# Side-chain preferences at a modelled nanobody interface with YukD

The target is YukD from Eubacteriales, although the sequence used here may represent only one domain of the protein. The site spans a stretch of strand, a helical segment and nearby loops, where hydrophobic side chains lie among acidic ones.

Target sequence: MHNIMVTIENEQRTIQKDVEMPAHVRLALLRPELLGLMKVNVLNTNAKLYSVRLKRVLNDEETLGQAGIWNGDYLVLIEHG

Starting nanobody (VHH): QVQLQESGGGLVQPGGSLRLSCAASGLTTESYRMSWYRQAPGKERELVATTYRFLGSKQYADSVKGRFTISRDNAKNTVSLQMNSLKPEDTAVYYCNLKQYDDDTETAYWGQGTQVTVSS

In silico complex, binder last:
């Protein structure tokens, strides 16, 4: 199993966590765990991950590997709900 | 229909060790997390440790960091809590908790609890 170490921040930059994430699991399956980790309402289906390096929002149906995320990348949790 | 079966509680001396285990059955999704909580008499139930199915992160209450280790066996849908350097203050009923996520719904399940007693 290939894992990628990333840093996840909320939009307000009040929470920052280094997280080991599996590269081959769809983001939709990771969402509830990520929301819980970041102390966000786990029922917020509008929340998305934004890649700082790639300058784009990641699709829930892709994996980190498919998106091209690398170790050390920064992802921002965007709450649009 | 998720069911949780806890085991491993008991009576130990201060400084001793115990290992709790919790097996989950009846899961309907791959998206779930498991945690240990505890409740001492007259106190509110508190989170002790959380592990995730997919993320490599673990979370611990400050009072147990360095002494307790949560681990999981995804093939058996089992979570364990290794408790070392036990103190009288760790005396409580320990509960397994599972949160399952399905179609934007979070459902929480609780075990019946297992007593841990640390007596001097």
């Amino acid at each position: 199993m290939h894992n990628i170490m990333v840093t996840i921040e909320n939009e307000q930059r009040t929470i920052q966590k280094d997280v080991e994430m599996p590269a081959h699991v769809r983001l939709a399956l990771l969402r509830p765990e990520l929301l819980g980790l970041m102390k966000v309402n786990v029922l917020n289906t509008n929340a998305k991950l934004y890649s700082v390096r790639l300058k784009r929002v990641l699709n829930d149906e892709e994996t980190l590997g498919q998106a091209g995320i690398w170790n050390g990348d920064y992802l921002v949790l965007i709450e649009h709900g | 229909q998720v069911q949780l079966q806890e085991s491993g509680g008991g009576l130990v001396q201060p400084g001793g060790s115990l290992r709790l285990s919790c097996a989950a059955s009846g899961l309907t999704t791959e998206s779930y997390r498991m945690s240990w909580y505890r409740q001492a008499p007259g106190k509110e139930r508190e989170l002790v440790a959380t592990t995730y199915r997919f993320l490599g992160s673990k979370q611990y209450a400050d009072s147990v960091k360095g002494r307790f280790t949560i681990s999981r066996d995804n093939a058996k849908n089992t979570v364990s809590l290794q408790m070392n350097s036990l103190k009288p203050e760790d005396t409580a009923v320990y509960y397994c908790n599972l949160k399952q996520y399905d179609d934007d719904t979070e459902t929480a399940y609780w075990g019946q609890g297992t007593q841990v007693t640390v007596s001097s």

Residues are numbered sequentially along each chain, not by an antibody convention. The starting binder engages mainly through its CDR2 loop: Y52, F54, L55 and S57 rest against the target, the backbone of residues 53 to 55 hydrogen-bonds to target E33, and G56 pairs backbone to backbone with target E20. From CDR3, Y101 and E106 reach target V42.

All structures and outcomes here are computational predictions, with nothing measured in the laboratory. Each mutant is built on and compared with the current lead, the best design up to that point.

## 1. Y101->D

Y101->D is predicted to be tolerated, and the starting design remains the current lead. The CDR3 tyrosine lies against target P32 and V42, which aspartate only grazes. Elsewhere, binder S31 gains a hydrogen bond to the backbone of target L29, while binder F54 leaves target P22. Either the ring contributes little or these changes offset one another.

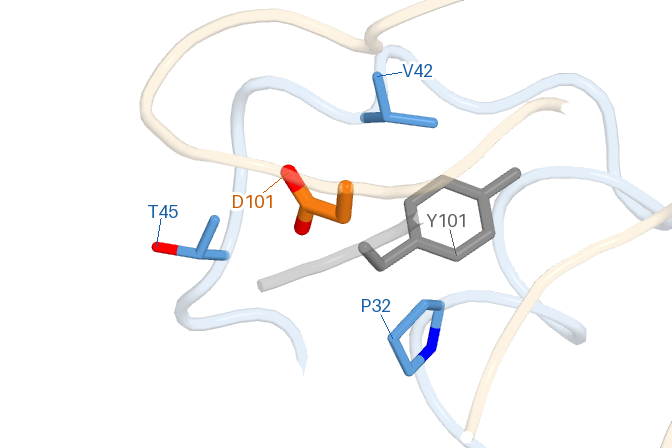
Y101->D beside target P32, V42 and T45, with the old side chain in gray, the new one in orange and target residues in blue. The close-ups each come from a single predicted structure, whose polar contacts are dashed; some don't hold up in repeat predictions, and the text doesn't count them.

## 2. S57->V

The S57->V mutant outperforms the current lead in silico and replaces it. Both side chains meet target L37 from CDR2, so the contacts alone do not explain the gain. Plausibly, nonpolar valine suits a leucine neighbour better than a hydroxyl does.

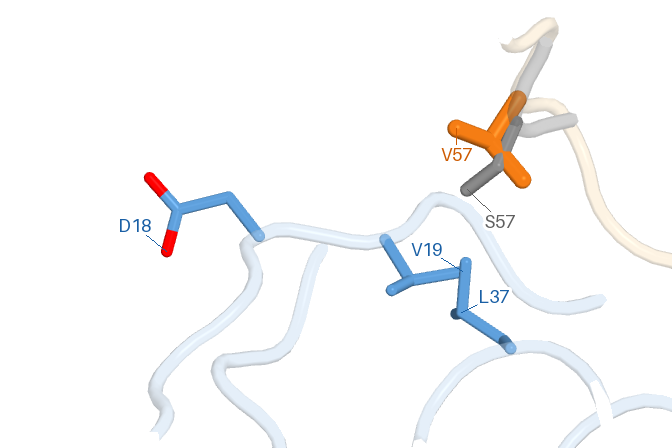
S57->V with target D18, V19 and L37.

## 3. L55->G

L55->G is predicted to be severely damaging and is not kept. This CDR2 leucine bridges the target's strand (V19, M21) and helix (E33, L34, L37). With glycine, the binder cannot be placed reliably, probably because it loses a hydrophobic anchor and gains flexibility.

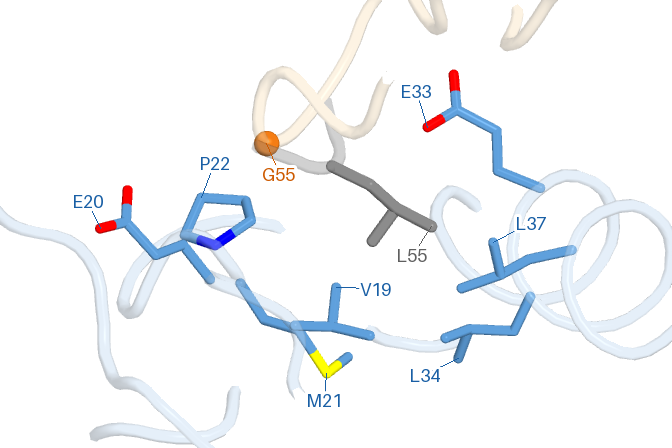
L55->G laid onto the earlier design's pose, among target V19, M21, E33, L34 and L37.

## 4. L55->W

With L55->W, the binder underperforms by a wide margin in silico, so leucine stays. No dependable binding arrangement replaces the leucine's contacts with strand and helix. Hydrophobicity alone appears insufficient, and the indole may be too bulky for the space between target M21 and L34.

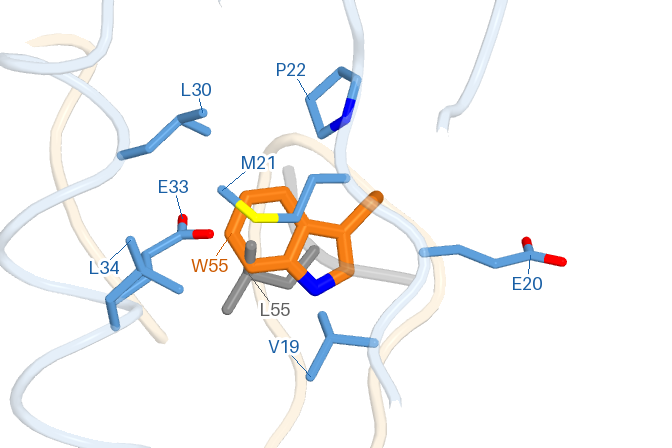
L55->W with target V19, M21, L30, E33 and L34.

## 5. E30->R + L55->K + E106->I

The combination E30->R + L55->K + E106->I is predicted to be highly damaging and is discarded. In the current lead, E30 of CDR1 skims target L29, L55 occupies the hydrophobic patch, and E106 meets target V42. The mutant has no trustworthy pose. Burying a lysine charge at 55 is a likely cause, but the substitutions are not separated.

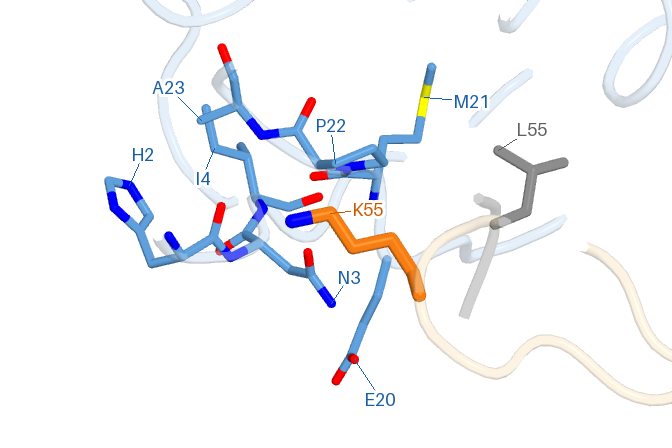
L55->K laid onto the earlier design's pose, near target N3, E20, M21 and P22.

## 6. Y52->W

Y52->W underperforms in silico, leaving the current lead in place. The CDR2 tyrosine leans on target E33 and L37, and tryptophan keeps both while also reaching G36. The larger ring may sit less comfortably against the helix, although the contacts reveal no clear penalty.

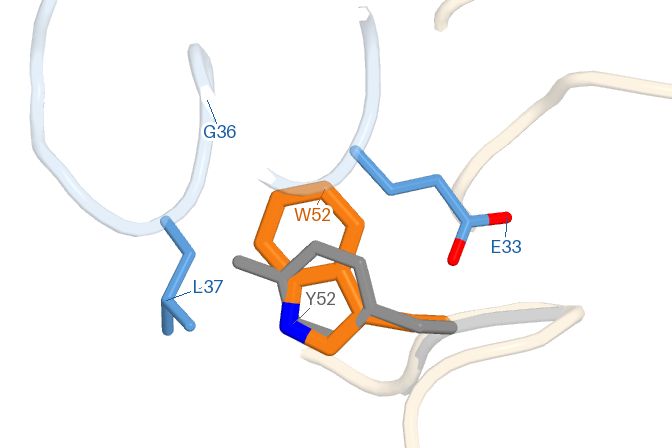
Y52->W against target E33, G36 and L37.

## 7. F54->L

F54->L is predicted to be advantageous and is carried forward. In the current lead, this CDR2 phenylalanine touches target P22, V25, L30 and E33. Leucine concentrates on the helix, at L29, L30 and E33, and retains the backbone bond to E33. In CDR1, binder S31 now hydrogen-bonds to the backbone of target L29, and the backbone of binder Y32 to target E33. The smaller side chain may let CDR1 settle closer.

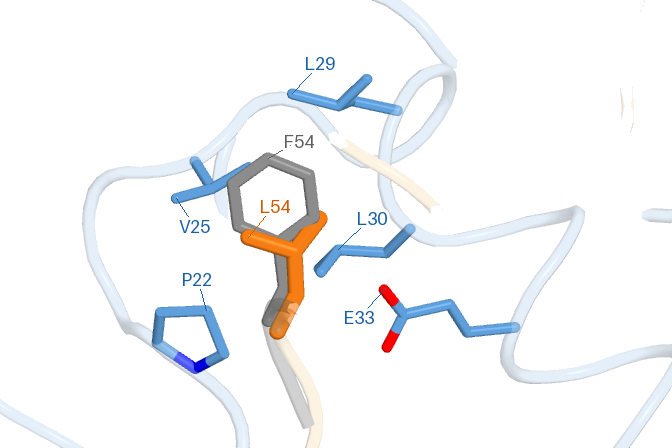
F54->L among target P22, V25, L29, L30 and E33.

## 8. S31->Y

In silico, S31->Y underperforms heavily, and serine is retained. Tyrosine rests on target L29 instead of hydrogen-bonding to its backbone. Binder Y32 also loses its bond to target E33, and binder L54 its contact with target L29, suggesting that the ring pushes neighbouring residues off the helix.

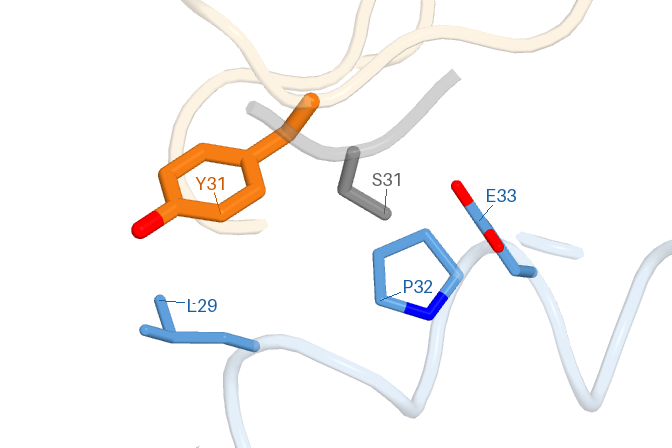
S31->Y beside target L29, P32 and E33.

## 9. Y32->R + Y52->R + G56->Y

Together, Y32->R + Y52->R + G56->Y are predicted to be severely damaging, and none is kept. Beforehand, binder Y32 and G56 make backbone bonds to target E33 and E20 respectively, while binder Y52 covers target E33 and L37. Afterwards, the binder's placement is uncertain. Charge beside the helix or bulk beside the strand could be responsible, but no single substitution can be blamed.

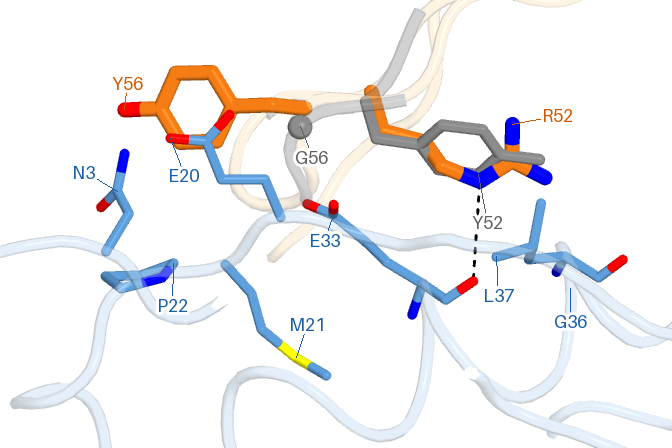
Y52->R + G56->Y with target E20, M21, E33, G36 and L37.

## 10. Y52->F + L55->I + D104->G

The mutant Y52->F + L55->I + D104->G outperforms in silico and becomes the current lead. Binder F52 still meets target E33 and L37, so these contacts need no hydroxyl. Binder I55 preserves the leucine's partners and its backbone bond. In CDR3, D104 lies against target T45, whereas glycine only brushes target V42 and L43. A subtly better hydrophobic fit or removal of a charge might help, but the credit belongs to the set.

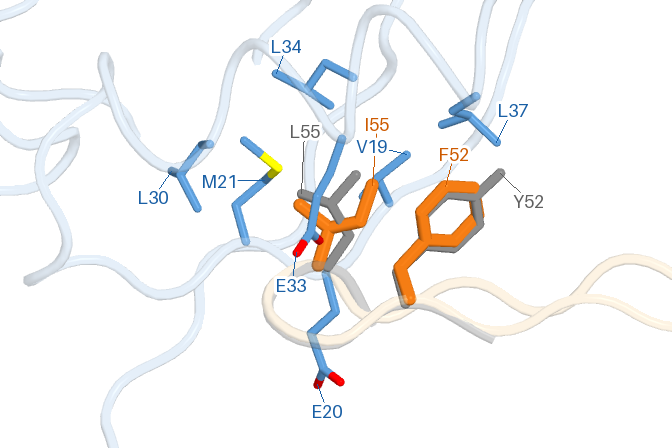
Y52->F + L55->I among target V19, M21, E33, L34 and L37.

## 11. G56->S

G56->S is predicted to be damaging, so glycine remains. Serine keeps the backbone pairing with target E20 and adds packing against it, but binder V57 loses a contact it now has with target V19. A small shift of CDR2 along the strand could account for this.

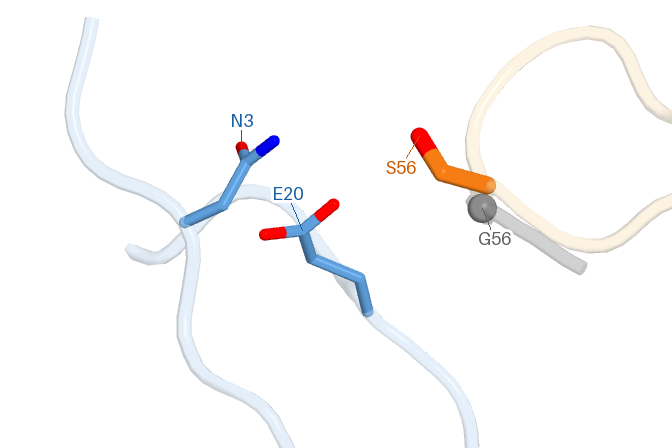
G56->S beside target N3 and E20.

## 12. R33->D

The binder substitution R33->D underperforms drastically in silico and is dropped. This CDR1 arginine only just reaches target G36, and aspartate makes no persistent contact, so direct contacts do not explain so large an effect. The new negative charge may be repelled by target E33, or arginine may support the binder's own loops.

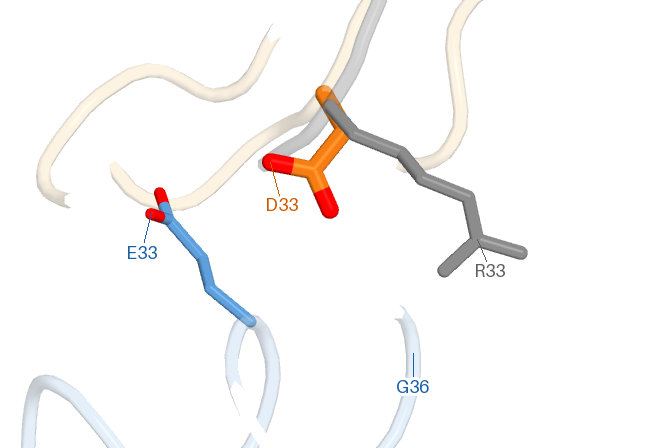
Binder R33->D near target E33 and G36.

## 13. I55->E

I55->E is predicted to be strongly damaging and is not adopted. Isoleucine nestles among target V19, M21, L34 and L37, whereas the glutamate mutant finds no reliable position. A carboxylate would presumably be costly to bury there, especially next to target E33.

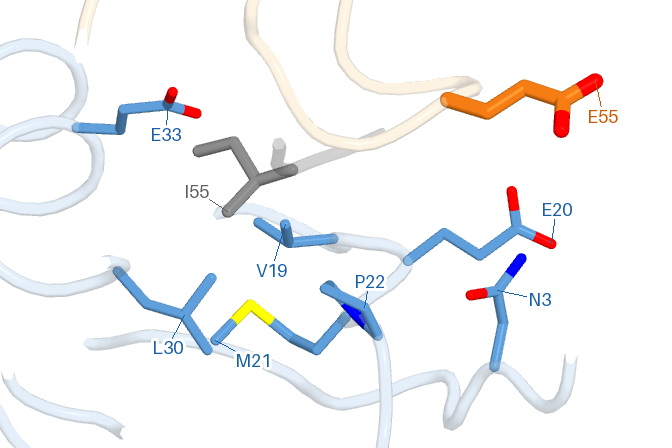
I55->E laid onto the earlier design's pose, near target V19, E20, M21, L30 and E33.

## 14. G56->S + V57->S + D103->G

Combining G56->S + V57->S + D103->G gives a mutant that underperforms in silico, and the current lead stands. Binder S56 again presses on target E20, while S57 scarcely reaches the valine's partners, target V19 and L37. Position 103 in CDR3 has no lasting contact either way. Binder Q59 gains a hydrogen bond to the backbone of target L37, apparently too little to compensate. The result agrees with the earlier single substitutions at 56 and 57.

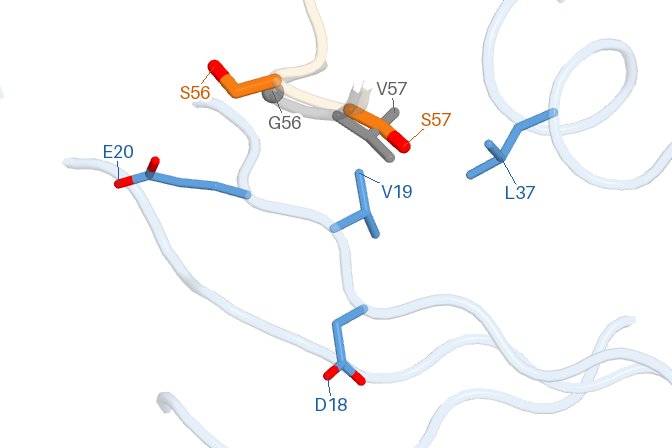
G56->S + V57->S with target D18, V19, E20 and L37.

## 15. T28->I + T29->S

T28->I + T29->S is predicted to be advantageous, and both substitutions enter the current lead. Neither CDR1 position consistently touches the target, before or after. Nearby, however, binder S31 gains a hydrogen bond to target E33, so the pair may act indirectly through the shape of the loop.

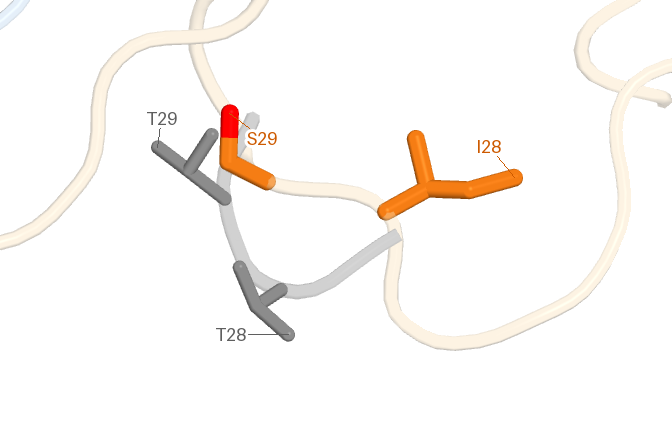
T28->I + T29->S, with no target residue close enough to be drawn.

## 16. I55->F

The I55->F mutant greatly underperforms in silico, so isoleucine is kept. The fit across the target's strand and helix gives way to an ill-defined complex. As with tryptophan, a large, flat ring seems unable to occupy a space that accepts branched aliphatic side chains.

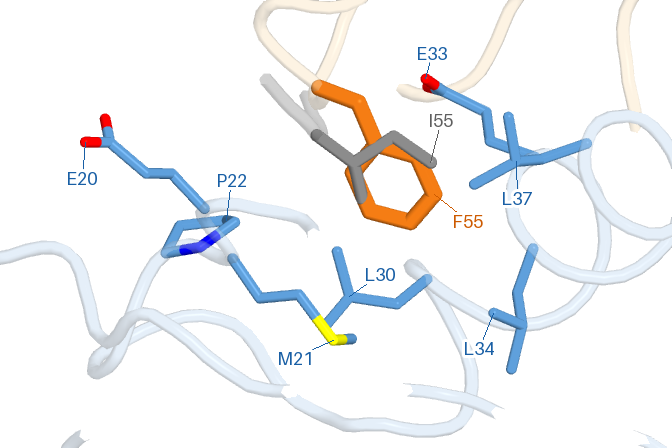
I55->F among target M21, L30, E33, L34 and L37.

## 17. G56->T

G56->T is predicted to be tolerated but does not displace the current lead. Threonine maintains the backbone bond with target E20 and also rests against that residue. Unlike serine, it costs binder V57 no contact. Glycine is therefore not obligatory, though why the larger threonine fares better than serine is unclear, and the two arise in different leads.

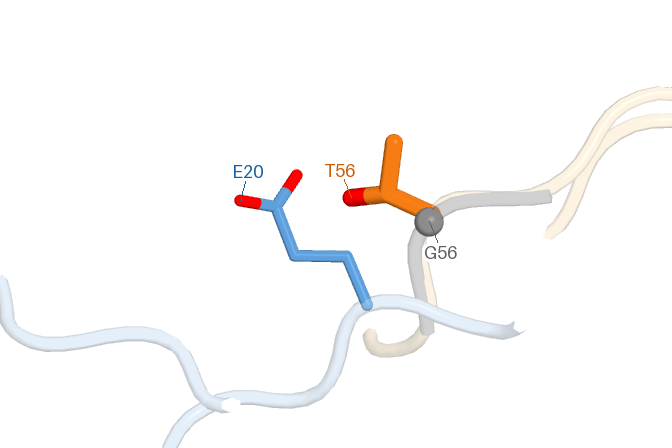
G56->T beside target E20.

## The resulting design

The best design overall is mutant 15, which carries T28->I + T29->S + Y52->F + F54->L + L55->I + S57->V + D104->G. It far outperforms the starting nanobody in silico, and its interface is predicted with confidence.

Final sequence: QVQLQESGGGLVQPGGSLRLSCAASGLISESYRMSWYRQAPGKERELVATTFRLIGVKQYADSVKGRFTISRDNAKNTVSLQMNSLKPEDTAVYYCNLKQYDDGTETAYWGQGTQVTVSS

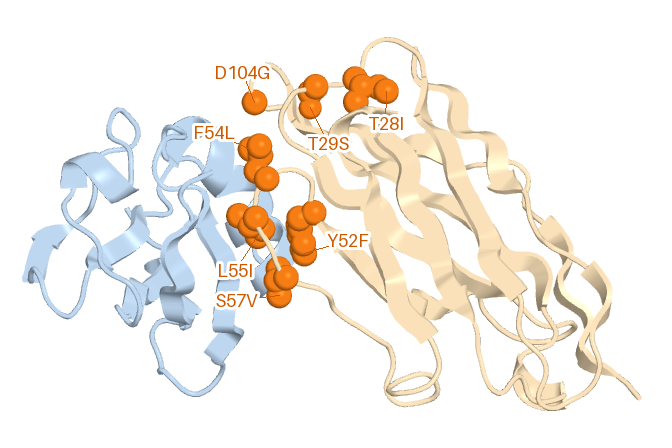
The final complex, with the target in pale blue, the binder in pale orange and side chains that differ from the start as orange spheres.

## What the predictions favor

The predictions favor a compact, hydrophobic CDR2. Binder position 55 needs leucine or isoleucine to span target V19, M21, L34 and L37, while glycine, aromatic rings and charge there all accompany loss of a defined complex. Around it, leucine is preferred to phenylalanine at 54, valine to serine at 57, and tyrosine to tryptophan at 52, where phenylalanine also fits. Position 56 pairs with the backbone of target E20 and does better with glycine or threonine than with serine.

Target E33 is the polar hub, bonded by binder S31 and the backbones of Y32, L54 and I55. In the binder's CDR1, the predictions favor keeping the small hydroxyl of S31 over a bulky tyrosine, and avoiding charge reversal at R33. CDR3 contacts the edge of the site around target V42, where Y101, at least, appears replaceable. Across the interface, larger side chains bring no predicted gain, and the favored binder combines well-fitted nonpolar residues with an intact network of backbone hydrogen bonds.